# Tuning a nanobody against phosphomethylpyrimidine kinase

The surface this nanobody covers is a helix and the neighbouring strands and loops of phosphomethylpyrimidine kinase from Nitrososphaerota. The patch mixes greasy side chains with charged ones.

The target, possibly one domain of the full protein: MNLLTIGGSDPSSGAGIQSDIKAFAEFDAYGLTVITAITGQNTTSFGMIEPVSQKILQNQLESITADFKIDGIKIGMVYNSQIIKTLYKQLKK

The starting nanobody: DVQLQASGGGSVQAGGSLRLSCVASQNILSFKAMGWYRQVPGSQRERVALIMDFLRAYAGSVEGRFTISRDNAKNSIYLQMNNLKPEDSAVYYCRALRSNAYWGQGTQVTVSS

Backbone model:
């Protein structure tokens, strides 16, 4: 079972794609990621957010969908309208 | 302290339906994910279904026949099992994940041909 999480990278692993990957593993699923933003976080504070470029977002989506049959998708935080449009266009296929 | 109470098991003939329930002692919105596992004697528990936010995913052997759902007001998840087969006979367990993983008590499902 291949499950995809689309969202921000939380370096503390308390949220974001890291938290999702741990949950997928705990439920015996192979976890896949598409990062929409890089964040600086820890358990008590939130620093910077950098949304990923359109180019690398599209490349991540293409790379994963070309190689894996996706059995489910979880969409987390989406940081701007361009990311939403790219996700819609690519996942509509 | 988290307690999960599974119920709704029983005996049914092949082609029949059952609905399993799992009631949590705490607000189920606090869990990252919840799901159903099953175990036949001598084998490991296997994932049947999981629910995480709007994501629902199923083992291939039950897809199209089983449906997991959640009722936040009742602190419960459910497993609707339709078109049951003898190979679906097992002890069914609910599971919840937060900082730790928790298991409920099993409920026996027996499907006779």
């Amino acid at each position: 079972m291949n499950l995809l999480t689309i969202g921000g990278s939380d370096p503390s692993s308390g949220a974001g794609i890291q938290s999702d990957i741990k949950a997928f593993a705990e439920f015996d699923a192979y976890g896949l990621t598409v990062i929409t933003a890089i964040t600086g976080q820890n358990t008590t504070s939130f620093g910077m957010i950098e949304p990923v470029s359109q180019k690398i977002l599209q490349n991540q989506l293409e790379s994963i969908t070309a190689d894996f049959k996706i059995d489910g998708i979880k969409i987390g935080m989406v940081y701007n309208s361009q990311i939403i449009k790219t996700l819609y266009k690519q996942l509509k296929k | 302290d988290v307690q999960l109470q599974a119920s709704g098991g029983g005996s049914v003939q092949a082609g029949g339906s059952l609905r399993l329930s799992c009631v949590a002692s705490q607000n189920i919105l606090s869990f990252k994910a919840m799901g159903w596992y099953r175990q036949v004697p001598g084998s490991q528990r296997e994932r049947v279904a999981l629910i995480m936010d709007f994501l629902r995913a199923y083992a291939g052997s039950v897809e199209g026949r089983f449906t997991i759902s959640r009722d936040n007001a009742k602190n419960s998840i459910y497993l609707q099992m339709n078109n049951l087969k003898p190979e679906d006979s097992a002890v069914y367990y609910c599971r919840a994940l937060r900082s730790n993983a928790y298991w409920g008590q099993g409920t026996q499902v027996t499907v006779s041909s």

Residues are numbered sequentially along each chain, not by an antibody scheme. All structures and binding effects here come from computation rather than measurement. Each variant is compared with the template, the best design up to that point.

## 1. Lys32Thr + Tyr58Phe

The binder's Lys32, in CDR1, hydrogen-bonds to the target's Ser19 and forms a salt bridge with its Asp20, close to Ala23 and Lys74. Tyr58, in CDR2, grazes the target's Met1. Is it true that this variant binds less well than the template?

Yes, the prediction is weaker binding, with no reliable pose. Threonine is short and uncharged, so losing the salt bridge is a plausible cause, though Phe58 may contribute.

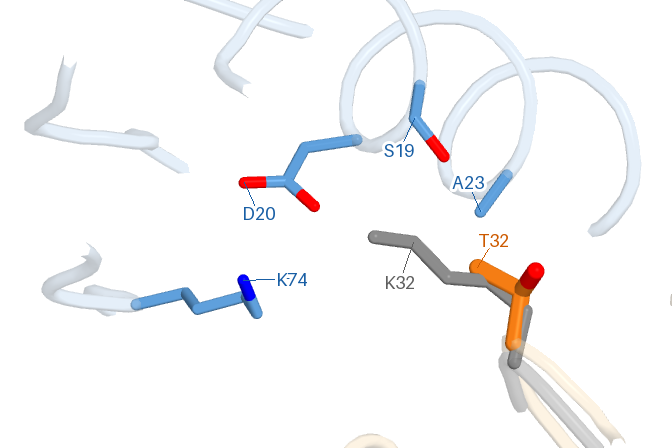
Lys32Thr, with the old side chain in gray, the new one in orange, and the target's Ser19, Asp20, Ala23 and Lys74 in blue. Each close-up shows one of several predicted models, with close polar atoms joined by dashes; the text counts only contacts that most of the models share.

## 2. Lys32Glu + Asp53Glu

Lys32 pairs with the target's Asp20, and CDR2's Asp53 with the target's Lys74. Do these mutations favour or disfavour binding?

They are predicted to disfavour it, and the binder's placement is uncertain. Glu32 would set a negative charge beside Asp20, probably a bigger disturbance than lengthening the acid at 53.

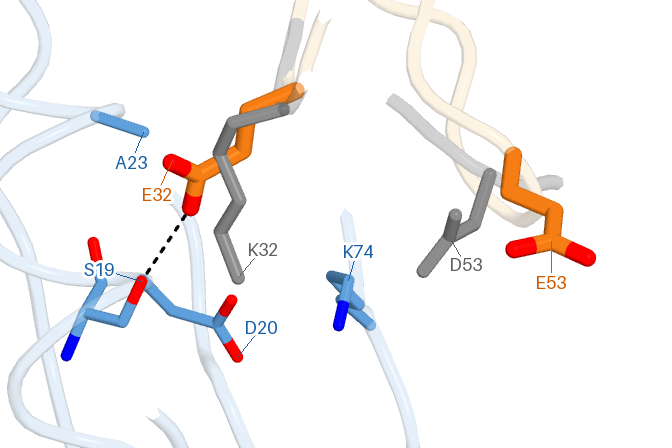
Lys32Glu + Asp53Glu near the target's Ser19, Asp20, Ala23 and Lys74.

## 3. Met34Val

Met34, in CDR1, only brushes the target's Phe27. Is valine predicted to strengthen or weaken binding?

Neither: predicted binding stays about the same. Val34 is just as marginal a contact, which may explain the tolerance. The binder's Arg95 and Ala101 stop packing against the target's Glu26, at no evident cost.

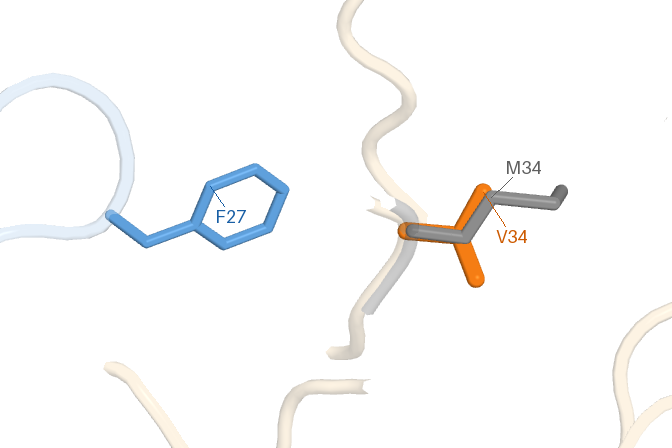
Met34Val beside the target's Phe27.

## 4. Arg98Gln + Asn100Thr

Neither of these CDR3 residues touches the target consistently. What is changing both likely to do to binding?

It is likely to enhance it, and this variant becomes the template. The new residues make no lasting contact either, so the contacts do not explain the gain.

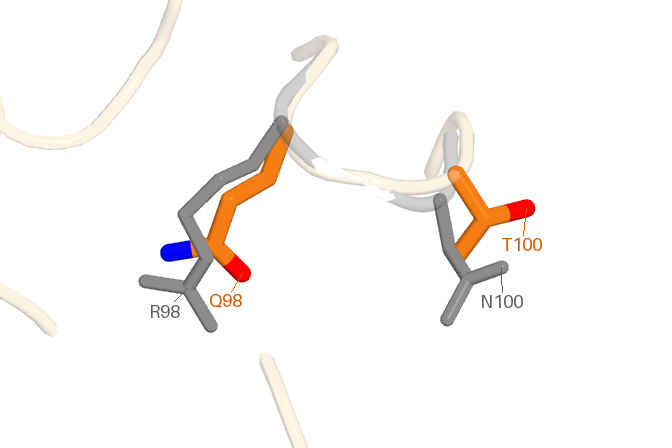
Arg98Gln + Asn100Thr, with no target residue close enough to draw.

## 5. Leu50Lys + Ala57Val

In CDR2, Leu50 rests on the target's Phe27 and Ala57 on its Met1. What happens when these mutations go in?

Predicted binding drops sharply, and no convincing pose emerges. Lysine would push a charge into a greasy contact, and branched valine might crowd its site. Either could be responsible.

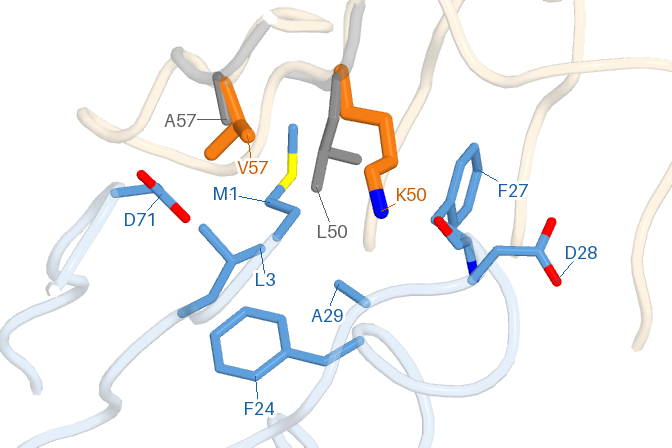
Leu50Lys + Ala57Val overlaid on the template's pose, near the target's Met1, Leu3, Phe24 and Phe27.

## 6. Tyr58Leu + Leu97His

Tyr58 skims the target's Met1, while CDR3's Leu97 lies against the target's Ala23, Glu26 and Phe27. What's the verdict on this pair?

Unfavourable, with weaker predicted binding. Leu58 still skims Met1, and His97 keeps Glu26 and Phe27 but loses Ala23. The more polar histidine may cover the helix less well, though its effect cannot be separated from Leu58's.

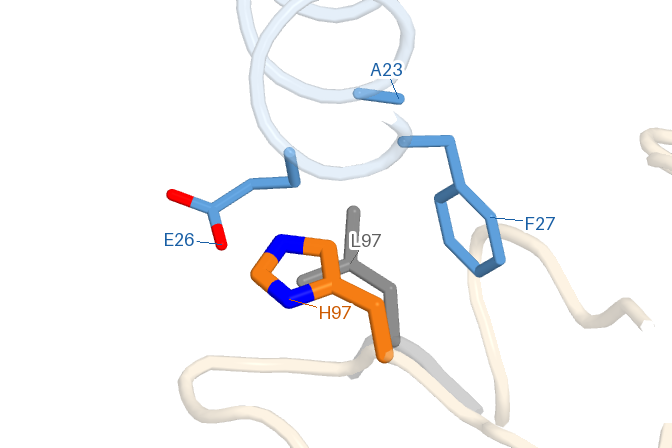
Leu97His against the target's Ala23, Glu26 and Phe27.

## 7. Arg95Tyr

Arg95, in CDR3, grips the target's Glu26 through a salt bridge and a hydrogen bond to its backbone, and packs against both Glu26 and Phe27. True or false: tyrosine here binds less well than the template?

True, and by a large predicted margin, with no dependable pose. Tyrosine cannot form the salt bridge, which suggests that this position needs a positive charge.

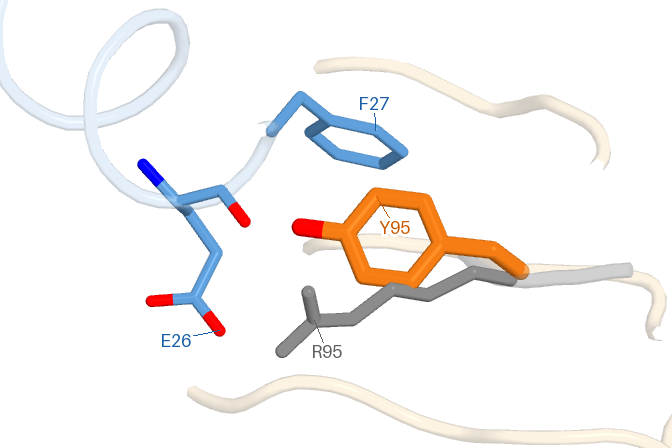
Arg95Tyr overlaid on the template's pose, beside the target's Glu26 and Phe27.

## 8. Leu50Phe

Leu50's one partner is the target's Phe27. Does an aromatic ring here favour or disfavour binding?

It does neither in the prediction, so the template stays. Phe50 reaches the target's Leu3 and Phe24 as well as Phe27. The site seems to have room for a larger hydrophobic residue without rewarding it.

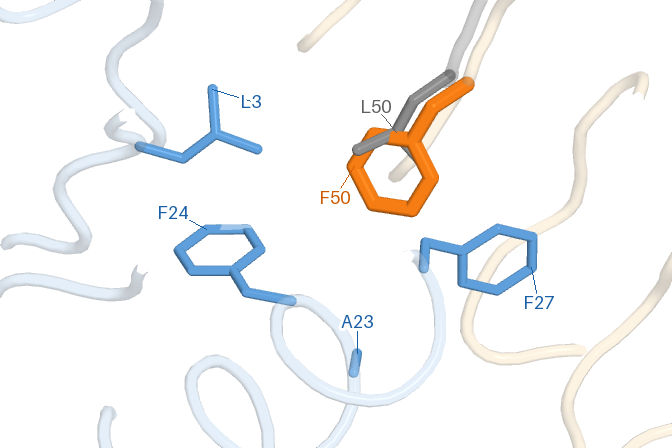
Leu50Phe among the target's Leu3, Ala23, Phe24 and Phe27.

## 9. Gly35Ser + Tyr58Trp

CDR1's Gly35 hardly touches the target's Phe27, and Tyr58 has only a glancing contact with its Met1. Should these larger residues strengthen or weaken binding?

They are predicted to weaken it. Ser35 now presses on Phe27, while Trp58 stays peripheral. A polar group may be unwelcome where glycine left space for the ring, but the tryptophan could share the blame.

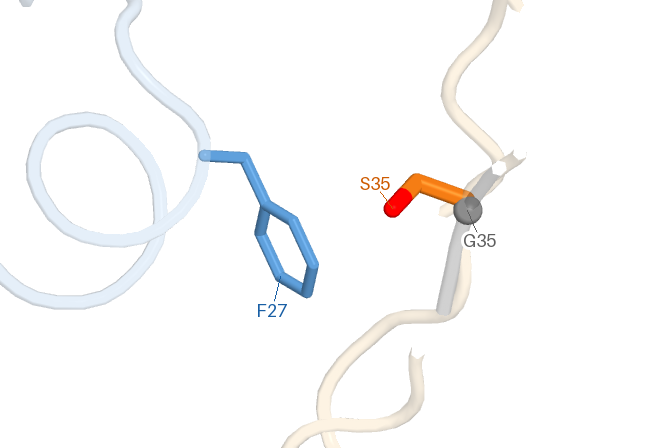
Gly35Ser next to the target's Phe27.

## 10. Leu50Val + Leu55Ser

Leu50 meets the target's Phe27, and Leu55, also in CDR2, sits on the target's Phe24 and Gly72. What are smaller side chains likely to do?

They are likely to diminish binding greatly, and the model finds no trustworthy pose. Both mutations remove hydrophobic bulk, probably leaving the target's greasy patch poorly covered.

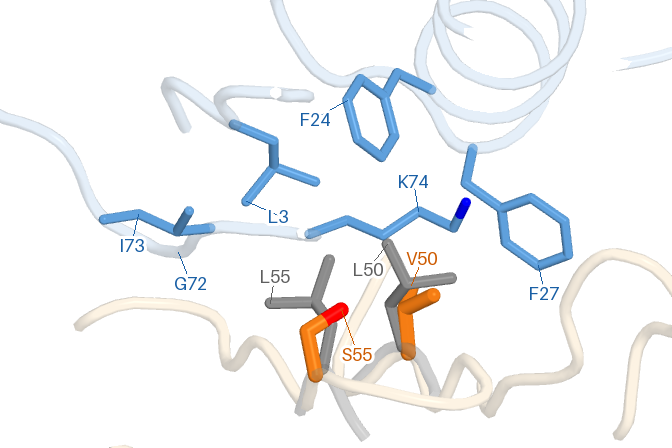
Leu50Val + Leu55Ser overlaid on the template's pose, near the target's Leu3, Phe24, Phe27 and Gly72.

## 11. Met52Asn + Ala101Glu

CDR2's Met52 nestles among the target's Asp20, Ala23, Phe24 and Lys74, and CDR3's Ala101 touches its Glu26. What happens to binding with this pair?

Computed binding falls steeply, and the pose is unresolved. Asparagine lacks methionine's long nonpolar reach, and Glu101 would put one acid against another. Both are plausible causes.

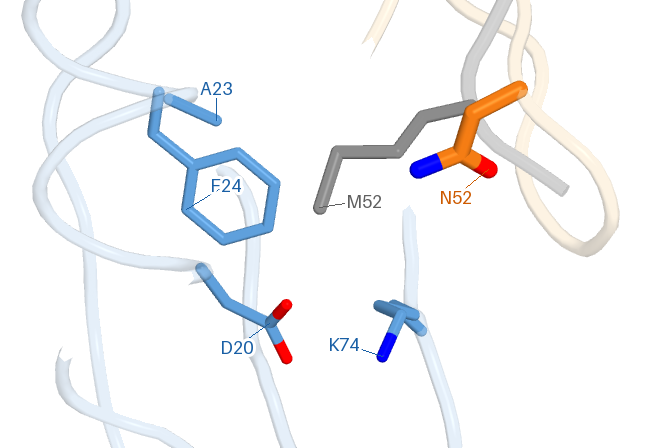
Met52Asn overlaid on the template's pose, among the target's Asp20, Ala23, Phe24 and Lys74.

## 12. Leu97Trp

Leu97 covers the target's Ala23, Glu26 and Phe27. What's the verdict on tryptophan?

Neutral: predicted binding is essentially unchanged, and leucine stays. Trp97 keeps all those partners and adds the target's Lys22. Leucine apparently already covers what matters here.

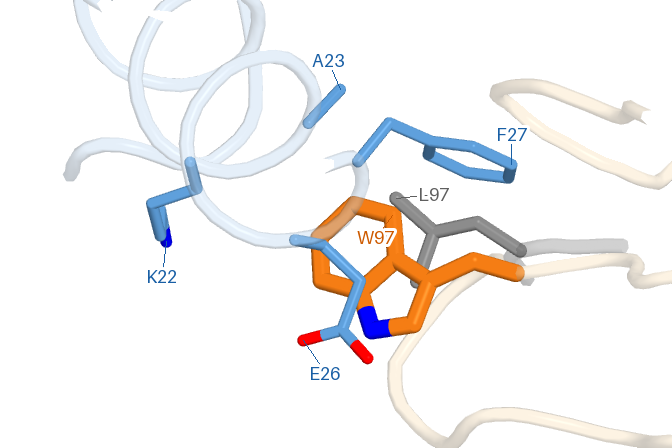
Leu97Trp against the target's Lys22, Ala23, Glu26 and Phe27.

## 13. Phe54Asp + Leu55Phe

CDR2's Phe54 has no stable contact with the target, while Leu55 lies on the target's Phe24 and Gly72. Is it true that this variant binds less well than the template?

No, it is predicted to bind better, and it becomes the template. Phe55 spreads across the target's Leu3, Gly72, Ile73 and Lys74. Asp54 makes no steady contact, and the binder's Asp53 loses its salt bridge to Lys74. Broader packing on the strands may outweigh that loss, though Asp54 could help indirectly.

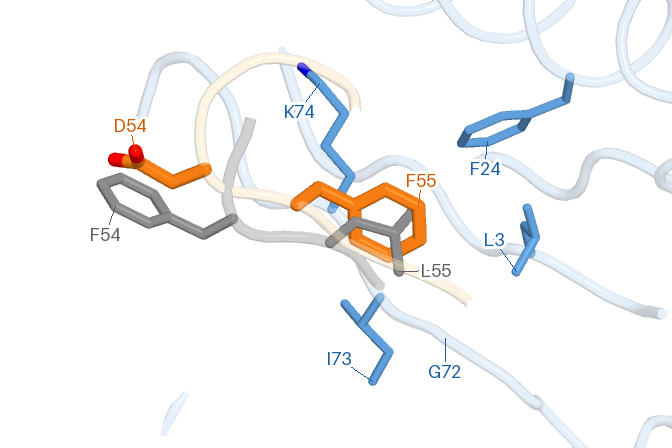
Phe54Asp + Leu55Phe near the target's Leu3, Phe24, Gly72, Ile73 and Lys74.

## 14. Phe55Leu + Ala57Phe

Phe55 spans the target's Leu3, Gly72, Ile73 and Lys74, and Ala57 now touches its Leu3. Does moving the ring from 55 to 57 favour or disfavour binding?

It strongly disfavours predicted binding. Leu55 retains only Gly72, while Phe57 meets the target's Met1, Leu3 and Asp71. Earlier templates managed with Leu55, so bulk at 57 may be adding to the cost of the lost packing.

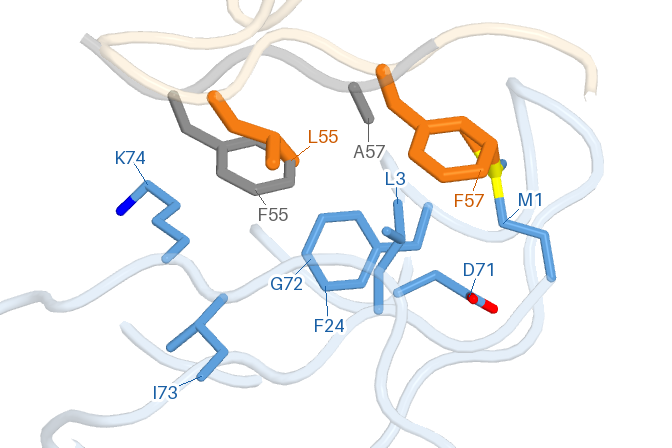
Phe55Leu + Ala57Phe near the target's Met1, Leu3, Asp71, Gly72, Ile73 and Lys74.

## 15. Gly35Asp

Gly35 sits just within reach of the target's Phe27. Is aspartate predicted to strengthen or weaken binding?

It is predicted to weaken it severely. Asp35 pushes against Phe27, and the binder's Ala101 loses touch with the target's Glu26. As with serine, a polar side chain seems to intrude on the ring's space, and burying a charge probably costs more.

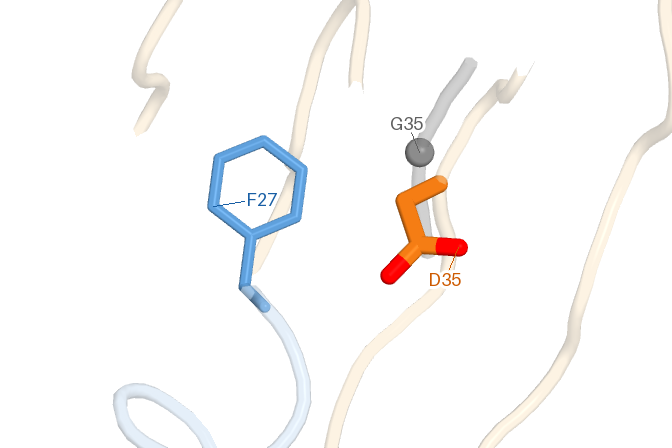
Gly35Asp next to the target's Phe27.

## 16. Arg95Lys

Arg95 holds the target's Glu26 by both side chain and backbone, and leans on its Phe27. What is lysine likely to do?

It is likely to enhance binding, and this variant becomes the template. Lys95 preserves the salt bridge, hydrogen bond and packing. That fits a need for positive charge, but does not explain why lysine beats arginine.

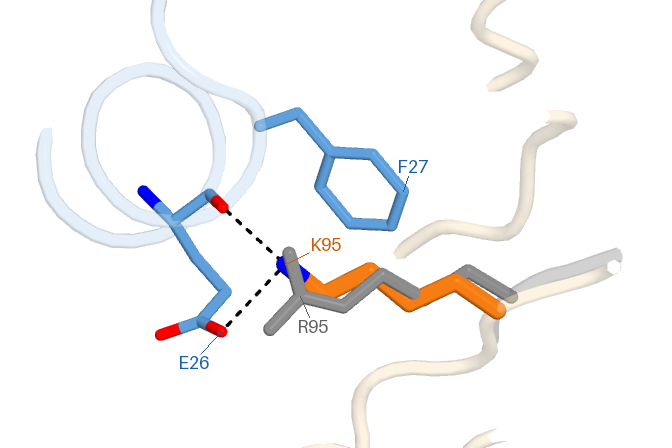
Arg95Lys beside the target's Glu26 and Phe27.

## 17. Met52Arg + Tyr58Pro

Met52 packs against the target's Asp20, Ala23, Phe24 and Lys74, and Tyr58 grazes its Met1. What happens when both are replaced?

Predicted binding decreases greatly. Arg52 takes over the bonds to the target's Ser19 and Asp20, which the binder's Lys32 loses. It also gives up Phe24 and brings a positive charge near Lys74, seemingly a poor trade. Pro58 still grazes Met1 but may distort the backbone.

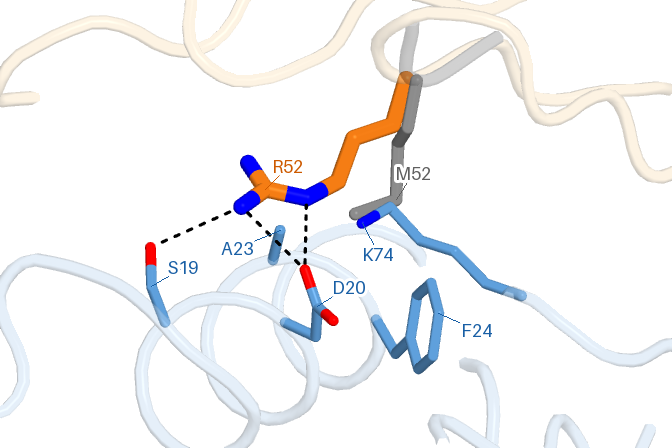
Met52Arg among the target's Ser19, Asp20, Ala23, Phe24 and Lys74.

## What this target wants

The best design is variant 16, carrying Phe54Asp + Leu55Phe + Arg95Lys + Arg98Gln + Asn100Thr. It is predicted to bind far better than the starting nanobody, with moderate confidence in the modelled interface.

Its sequence: DVQLQASGGGSVQAGGSLRLSCVASQNILSFKAMGWYRQVPGSQRERVALIMDDFRAYAGSVEGRFTISRDNAKNSIYLQMNNLKPEDSAVYYCKALQSTAYWGQGTQVTVSS

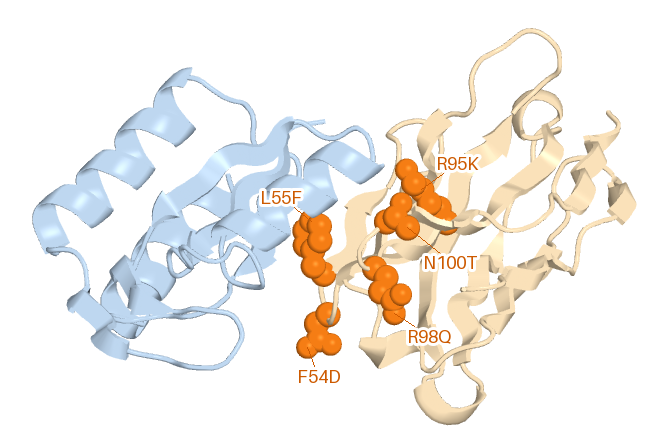
The final complex, with the target in pale blue, the binder in pale orange and the mutated side chains as orange spheres.

The predictions favour a hydrophobic centre around the target's Phe27, with leucine or phenylalanine at binder position 50, leucine or tryptophan at 97, and glycine leaving room at 35. The framework's Tyr37 and Arg47, never varied, also pack on Phe27 and hydrogen-bond to the target's Asp28.

Beside that centre, they favour the binder's Met52 against the target's Phe24, Phe55 across the strands, and a small Ala57, although these positions were only changed in pairs. Positive charges flank the patch, with the binder's Lys32 facing Asp20 and its Lys95 facing Glu26.

The predictions argue against removing those charges, placing acids near the target's acids, or putting polar groups into the greasy centre. Every variant that replaced the binder's Tyr58 also fared worse, though always alongside another mutation. Extra contact alone is no reason to expect a gain, as Phe50 and Trp97 show.